# A minibinder on the helical face of DndE

Let's begin with the surface our binder covers: a mostly helical patch where hydrophobic side chains lie beside acidic and polar ones. It belongs to the DNA sulfur modification protein DndE from Halomonas.

Here is the target sequence: MLTDRKFSLTKKTEDRLKRAKQASGQSINQLANENFFLSLEKNFKVRLENLERPTMGTIKLDKSTWLGECQVVVEVALKNLYPSASPDEAAILWALHVESGI

And here is the starting binder, 79 residues long: SLEEMYKILRKAIKNRNLPYPLKRFAKWLLIRLEALEEELEEDDEEDEELIEKFEDLVKMAEDAIEALEKIIEKIEKKQ

A model of the two together, with the target as the first chain:
Amino acid sequence: MLTDRKFSLTKKTEDRLKRAKQASGQSINQLANENFFLSLEKNFKVRLENLERPTMGTIKLDKSTWLGECQVVVEVALKNLYPSASPDEAAILWALHVESGI
Amino acid sequence: SLEEMYKILRKAIKNRNLPYPLKRFAKWLLIRLEALEEELEEDDEEDEELIEKFEDLVKMAEDAIEALEKIIEKIEKKQ
């Protein structure tokens, strides 16, 4: 379950997606969703015992704004992949999944 | 049942009103389920690791299908 607090992409991802937005016209949240699902297709998974907080970006949005109609499915995937993750850890894991899809 | 899950996932993939990321996710689940099921059928010996991977994926698919059905129901009500 993702946190109800606002959260951000990694700094690396935010910088990359701002440039991609300029090129494609897609919003940053659309690009984030595409990269999250790409991470699943690549079988990306973080080992929770090795979880390190990356440098986070500055754009902070709540989960409904980031995910839109994808929210329930994204939360299902994170819950099944990381059942012991806290809501705040899930937000970091989400950001790392998006980063892996870049 | 597994057959029922496949039917729901295939229906989701073909739904023109379902957002593309959700169709991509449904397709990914279907492909993964079919691949692991085929591996289980080809291996006459029970592989505990493979069985566990398949059961974990089935559990994720069950949760995802519940979510997808609610989304599809909302879309169909708007029509």

Every structure you'll hear about is computed, and the effect of each substitution is likewise predicted rather than measured. The binder lays its second and third helices against the patch. We compare each mutant with the baseline, meaning the best design so far.

## The rim around Glu41 and Asn80

Our first mutant combines R24N and M60H. The binder's Arg24 forms a salt bridge with the target's Glu41, and its Met60 rests against Asn80 and Leu81. Next to the baseline, this mutant is predicted to bind worse. It has no reliable pose, so we can only reason from chemistry: asparagine has no charge to offer Glu41, and histidine is more polar and less pliable than methionine.

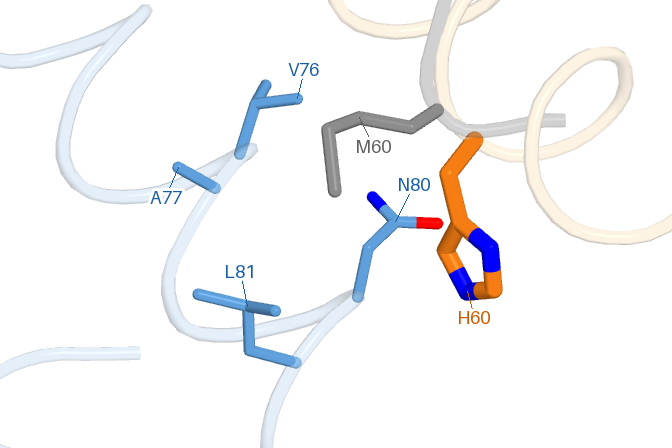
M60H laid onto the earlier design's pose near Asn80 and Leu81, with the old side chain gray, the new one orange and target residues blue. Throughout, dashed lines are the polar contacts of just the one model drawn; the description keeps to bonds found in a majority of the models.

Next come R24K and D63N, changing Glu41's partner and the binder aspartate that hydrogen-bonds to the target's Asn80. Predicted affinity goes down, and the binder's placement becomes uncertain. Both substitutions look conservative, but lysine lacks arginine's broad, hydrogen-bonding tip, and a neutral amide may hold Asn80 less well.

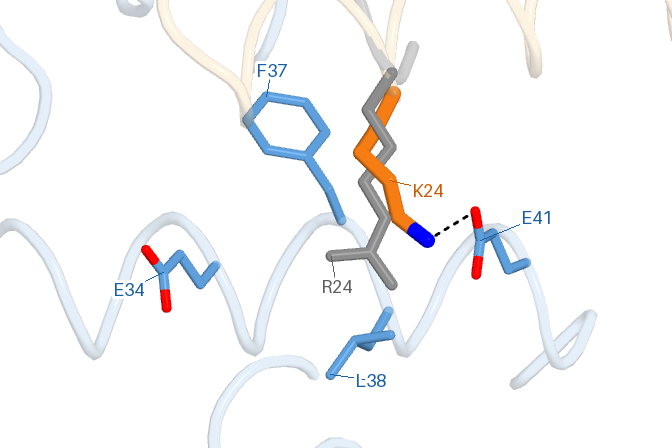
R24K near the target's Glu34, Phe37, Leu38 and Glu41.

Now we pair R24K with R32L, where the binder's Arg32 hydrogen-bonds to the target's Asn43. With these installed, we get a predicted inferior binder, again without a dependable pose. Leucine's side chain cannot make that bond. Positive charge alone may also be insufficient at position 24, though lysine is never tested by itself.

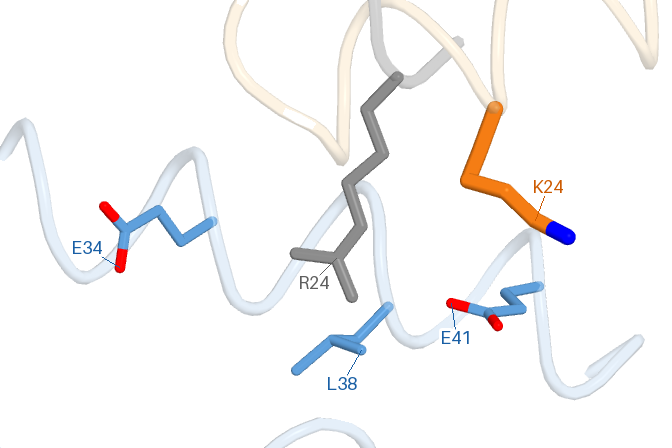
R24K beside the target's Glu34, Leu38 and Glu41.

## Around Glu69, Cys70 and Val73

Consider P19D with L68Q. The binder's Pro19, in a loop, grazes the target's Glu69, while Leu68, on the third helix, leans on Val73. The complex is predicted to form far less readily, and no clear arrangement emerges. Plausibly, aspartate repels Glu69, and glutamine is a poor cover for a hydrophobic valine.

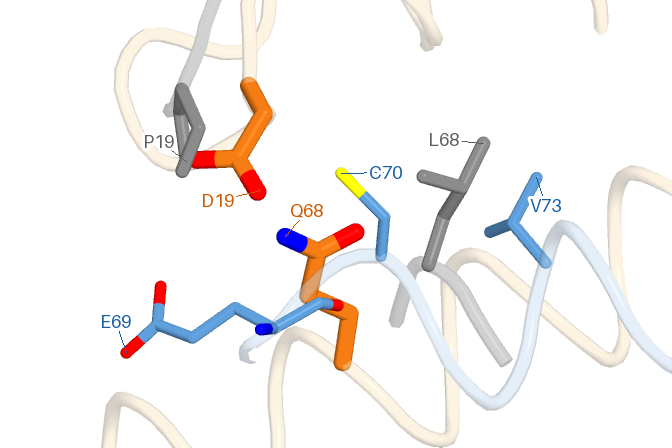
P19D and L68Q laid onto the earlier design's pose, near Glu69, Cys70 and Val73.

Then we have R24D and I71R, at the Glu41 salt bridge and at a binder isoleucine that just brushes Glu69. Together they yield a far looser predicted binder, with no trustworthy pose. I suspect the charge reversal, which would set acid against acid, but Arg71 may share the responsibility.

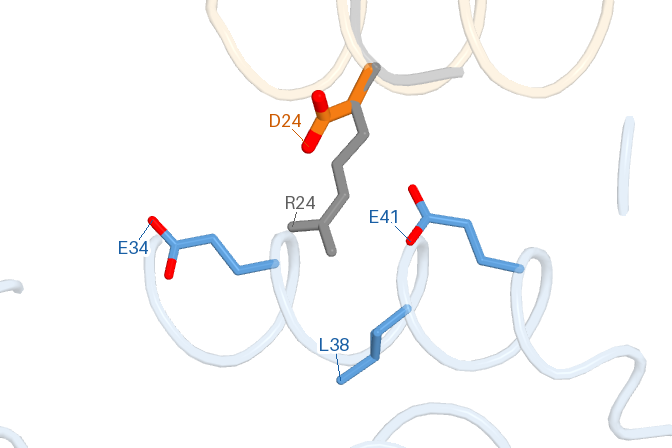
R24D laid onto the earlier design's pose, near Glu34, Leu38 and Glu41.

Take L22S with A67T. The binder's Leu22 sits against Cys70 and Val73, and its Ala67 against Val72. Introducing the pair sharply lowers predicted affinity and leaves the docking unresolved. A small, polar serine probably leaves hydrophobic surface uncovered, while threonine's branched side chain may suit the helix less than alanine does.

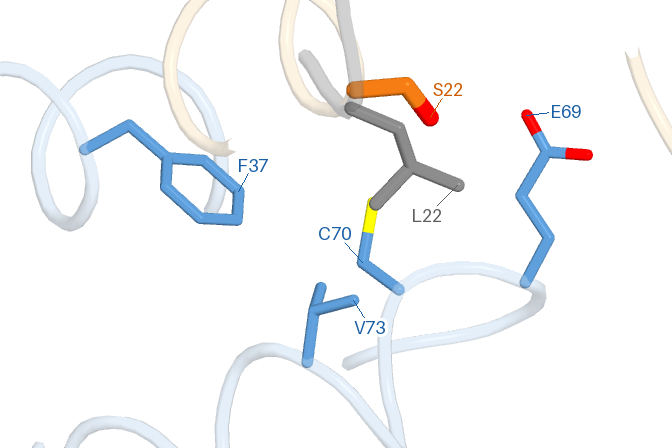
L22S near the target's Phe37, Glu69, Cys70 and Val73.

We stay at that leucine for L22V, which comes with S1G at the binder's N-terminus, a residue with no stable target contact. Compared with the baseline, this mutant is predicted to bind better, and we carry both substitutions forward. Val22 still meets Cys70 and Val73. A compact hydrophobic side chain may fit more comfortably, although the unchanged partners don't explain the gain.

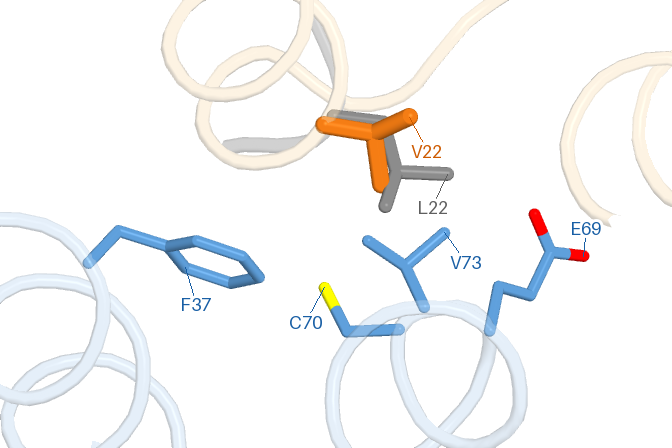
L22V among the target's Phe37, Glu69, Cys70 and Val73.

## The face from Phe37 to Leu81

Next are P21A and I75L. The binder's Pro21 lies against Phe37 and Cys70, and Ile75 only skims Glu69. Predicted affinity falls. Ala21 keeps Phe37 but loses Cys70, and Leu75 makes no lasting contact. Elsewhere, the binder's Val22 lets go of Val73, and its Met60 of Leu81. Perhaps the proline ring helps seat the whole binder.

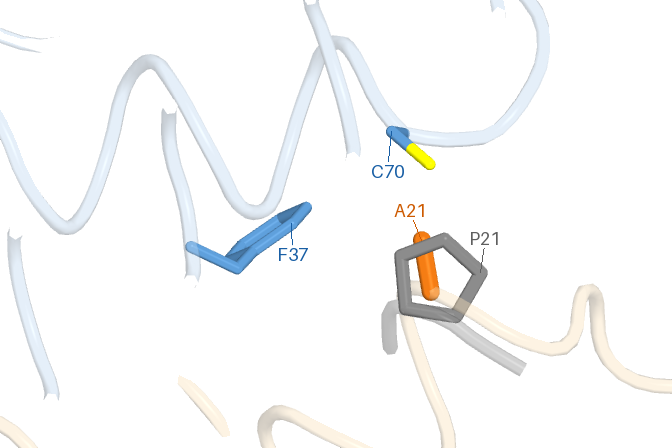
P21A beside the target's Phe37 and Cys70.

Now F25W and D63G. The binder's Phe25 nestles among Phe37, Leu40 and Val73; in this baseline, Asp63 touches Val76 as well as bonding to Asn80. The mutant comes out as an inferior binder in the prediction. Trp25 keeps the same partners and Ala67 picks up Val73, but Gly63 hardly reaches the target and Met60 slips off Asn80. The missing hydrogen bond and glycine's low helix propensity are likely costs, so we can't judge tryptophan separately.

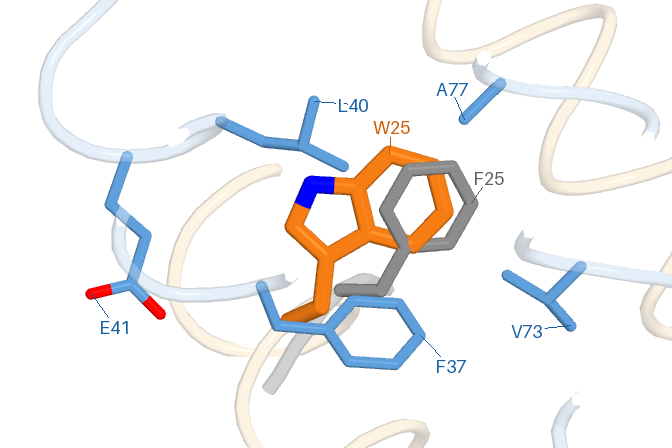
F25W among the target's Phe37, Leu40, Glu41, Val73 and Ala77.

Here are I65A and I71Q, both on the binder's third helix. Ile65 has no regular target contact, and Ile71 lightly touches Glu69 and Val73. Upon these substitutions, the complex is predicted to form far more readily, giving us a new baseline.

Gln71 hydrogen-bonds to the backbone of the target's Glu69. Across the interface, the binder's Pro19 gains Cys70, Val22 gains Phe37 and Met60 gains Ala77, while Pro21 gives up packing on Cys70, Trp28 on Leu40 and Asp63 on Val76. A loop can leave backbone groups free for an amide to grip, so the new bond is an appealing explanation, but Ala65 may also help the binder resettle.

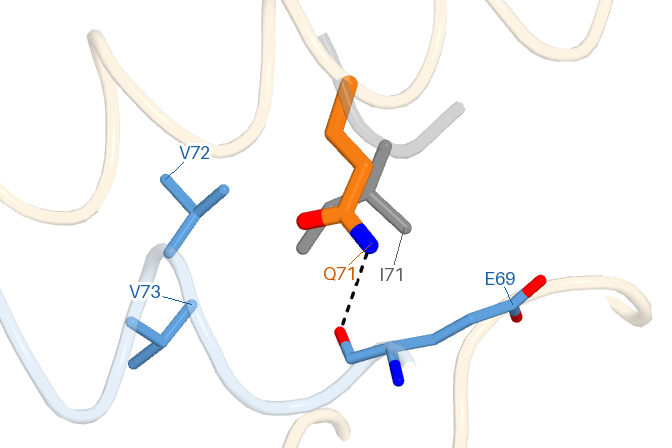
I71Q near the target's Glu69, Val72 and Val73.

The next mutant carries V22K and Q71H. The binder's Val22 now contacts Phe37, Cys70 and Val73, and Gln71 holds that backbone bond. Applied to this baseline, the substitutions yield a much looser predicted binder that can't be placed with confidence. Lysine would push charge into a hydrophobic site, and histidine may not reproduce glutamine's reach and geometry.

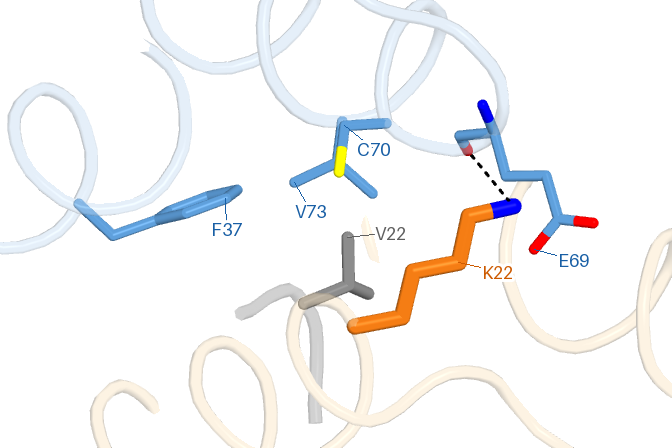
V22K near the target's Phe37, Glu69, Cys70 and Val73.

Let's turn to W28F, L30V and E38K on the binder's second helix. Trp28 rests on the target's Glu41, while the other residues make no sustained contact. Introducing the trio raises predicted affinity, and all are carried forward. Phe28 still rests on Glu41, and Pro21 regains Cys70. A smaller ring may settle more easily, or removing an acid may suit this acidic target; the mutant doesn't separate those possibilities.

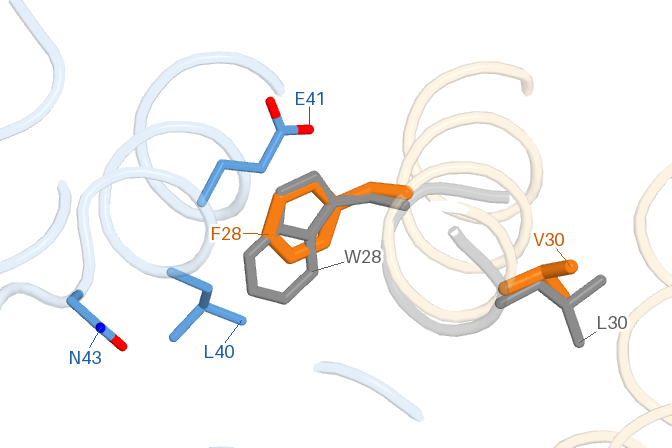
W28F and L30V, with the target's Leu40, Glu41 and Asn43.

Now P21K, F28M and D63N. In the binder, Pro21 touches Phe37 and Cys70, Phe28 touches Glu41, and Asp63 bonds to Asn80. Against the baseline, predicted binding is worse. Lys21 keeps Phe37 but trades Cys70 for Asn33 and Glu34, and Val22 loses Phe37. Met28 and Asn63 retain their partners, and Arg32 even adds hydrogen bonds to Asn43 and the Glu41 backbone. My reading is that gains at the rim don't repay poorer hydrophobic packing.

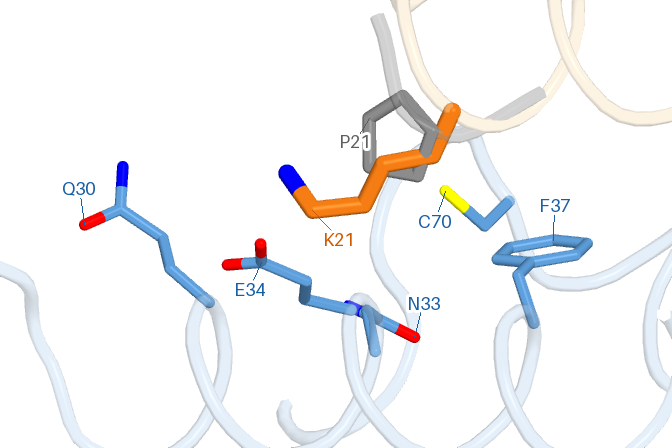
P21K near the target's Asn33, Glu34, Phe37 and Cys70.

## The periphery and the third helix

N17L and E48P change a binder loop residue and one on the third helix, neither in steady contact with the target. Predicted affinity stays about the same, so the baseline stands. Leu17 merely grazes Glu69, and Pro48 stays clear. Proline can disrupt a helix, but it seems tolerated here, presumably because it lies away from the interface.

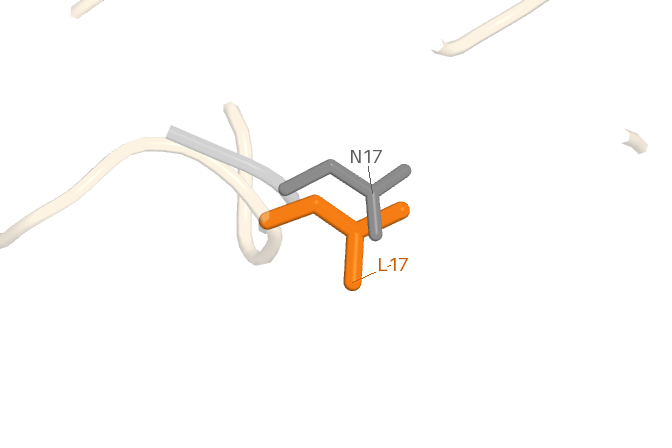
N17L, with no target residue close enough to be drawn.

I31N and E66K sit on the binder's second and third helices, where neither original residue engages the target consistently. With them installed, we have a roughly equivalent binder by prediction, and we keep the baseline. The replacements don't engage it either, which probably explains why such changes in polarity and charge matter so little.

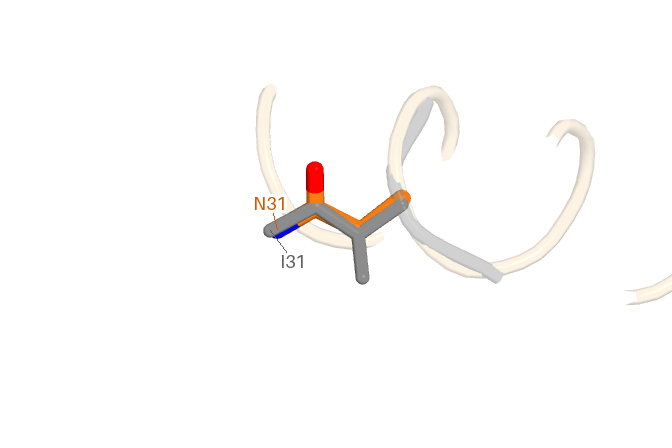
I31N, with no target residue near enough to be shown.

Next we combine P21K, M60P and A64L. The binder's Pro21 contacts Phe37 and Cys70, Met60 spans Ala77, Asn80 and Leu81, and Ala64 just reaches Val76. The complex is predicted to form much less readily. Lys21 again swaps Cys70 for Asn33 and Glu34, with Val22 losing Phe37. Leu64 finds Val73, but Pro60 holds only Asn80. Besides shedding hydrophobic contacts, a proline here probably distorts the helix just where it meets the target.

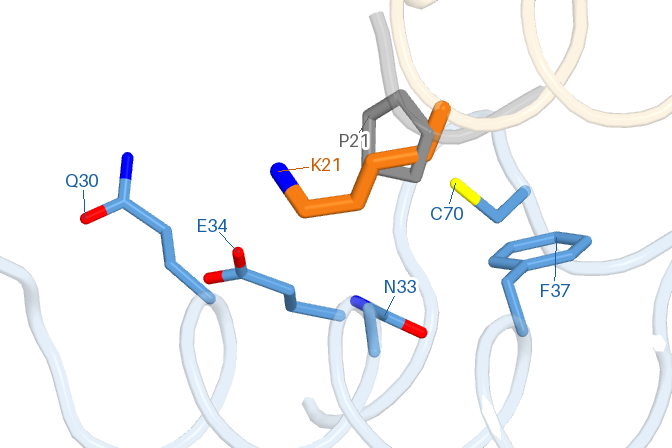
P21K with the target's Gln30, Asn33, Glu34, Phe37 and Cys70.

E4R, R16K and E45G alter the binder's first helix and loops, at residues with no persistent target contact. They yield a predicted binder about equivalent to the baseline, so we leave them behind. The new residues also stay off the target, and added positive charge at these sites appears to do little.

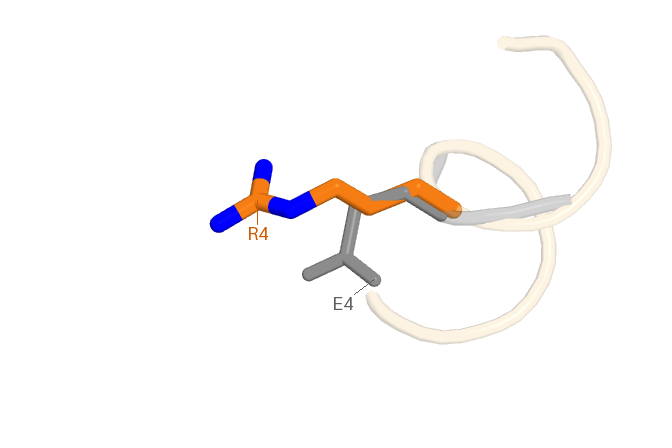
E4R, with no target residue within drawing range.

## What this surface wants

Our best design, then, carries S1G, L22V, W28F, L30V, E38K, I65A and I71Q. It is predicted to bind far better than the starting design, with a confidently modelled interface.

Here is its sequence: GLEEMYKILRKAIKNRNLPYPVKRFAKFLVIRLEALEKELEEDDEEDEELIEKFEDLVKMAEDAAEALEKQIEKIEKKQ

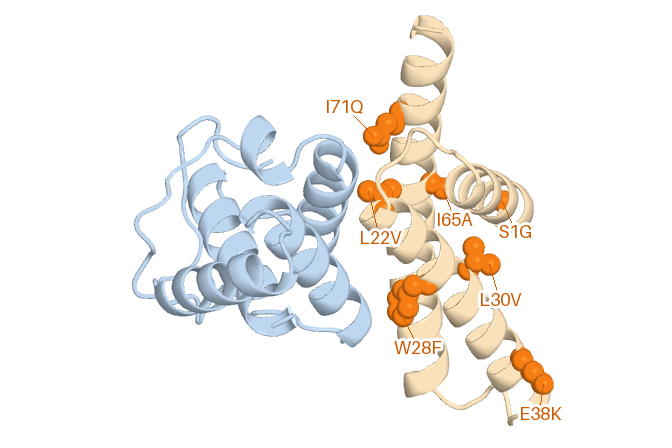
The whole final complex, with the target pale blue, the binder pale orange and side chains that differ from the start as orange spheres.

Because the substitutions come in groups, the lessons for single positions are inferences. At the center, the predictions favor hydrophobic cover for the target's Phe37, Leu40, Cys70 and Val73. The binder supplies it with prolines at 19 and 21, a compact valine at 22, an aromatic ring at 25 and leucine at 68. Further along, they favor a small alanine at 67 against Val76, and a flexible methionine at 60 across Ala77, Asn80 and Leu81.

Around the rim, they favor specific partners: binder Arg24 and Phe28 for Glu41, Asp63 for Asn80, and Gln71 for the backbone of Glu69. Positions off the interface mostly seem forgiving. What the predictions tell us to avoid is polar or charged side chains at 22 and 68, acids facing Glu41 or Glu69, replacing Pro21 or Arg24, and proline or glycine where the third helix meets the target.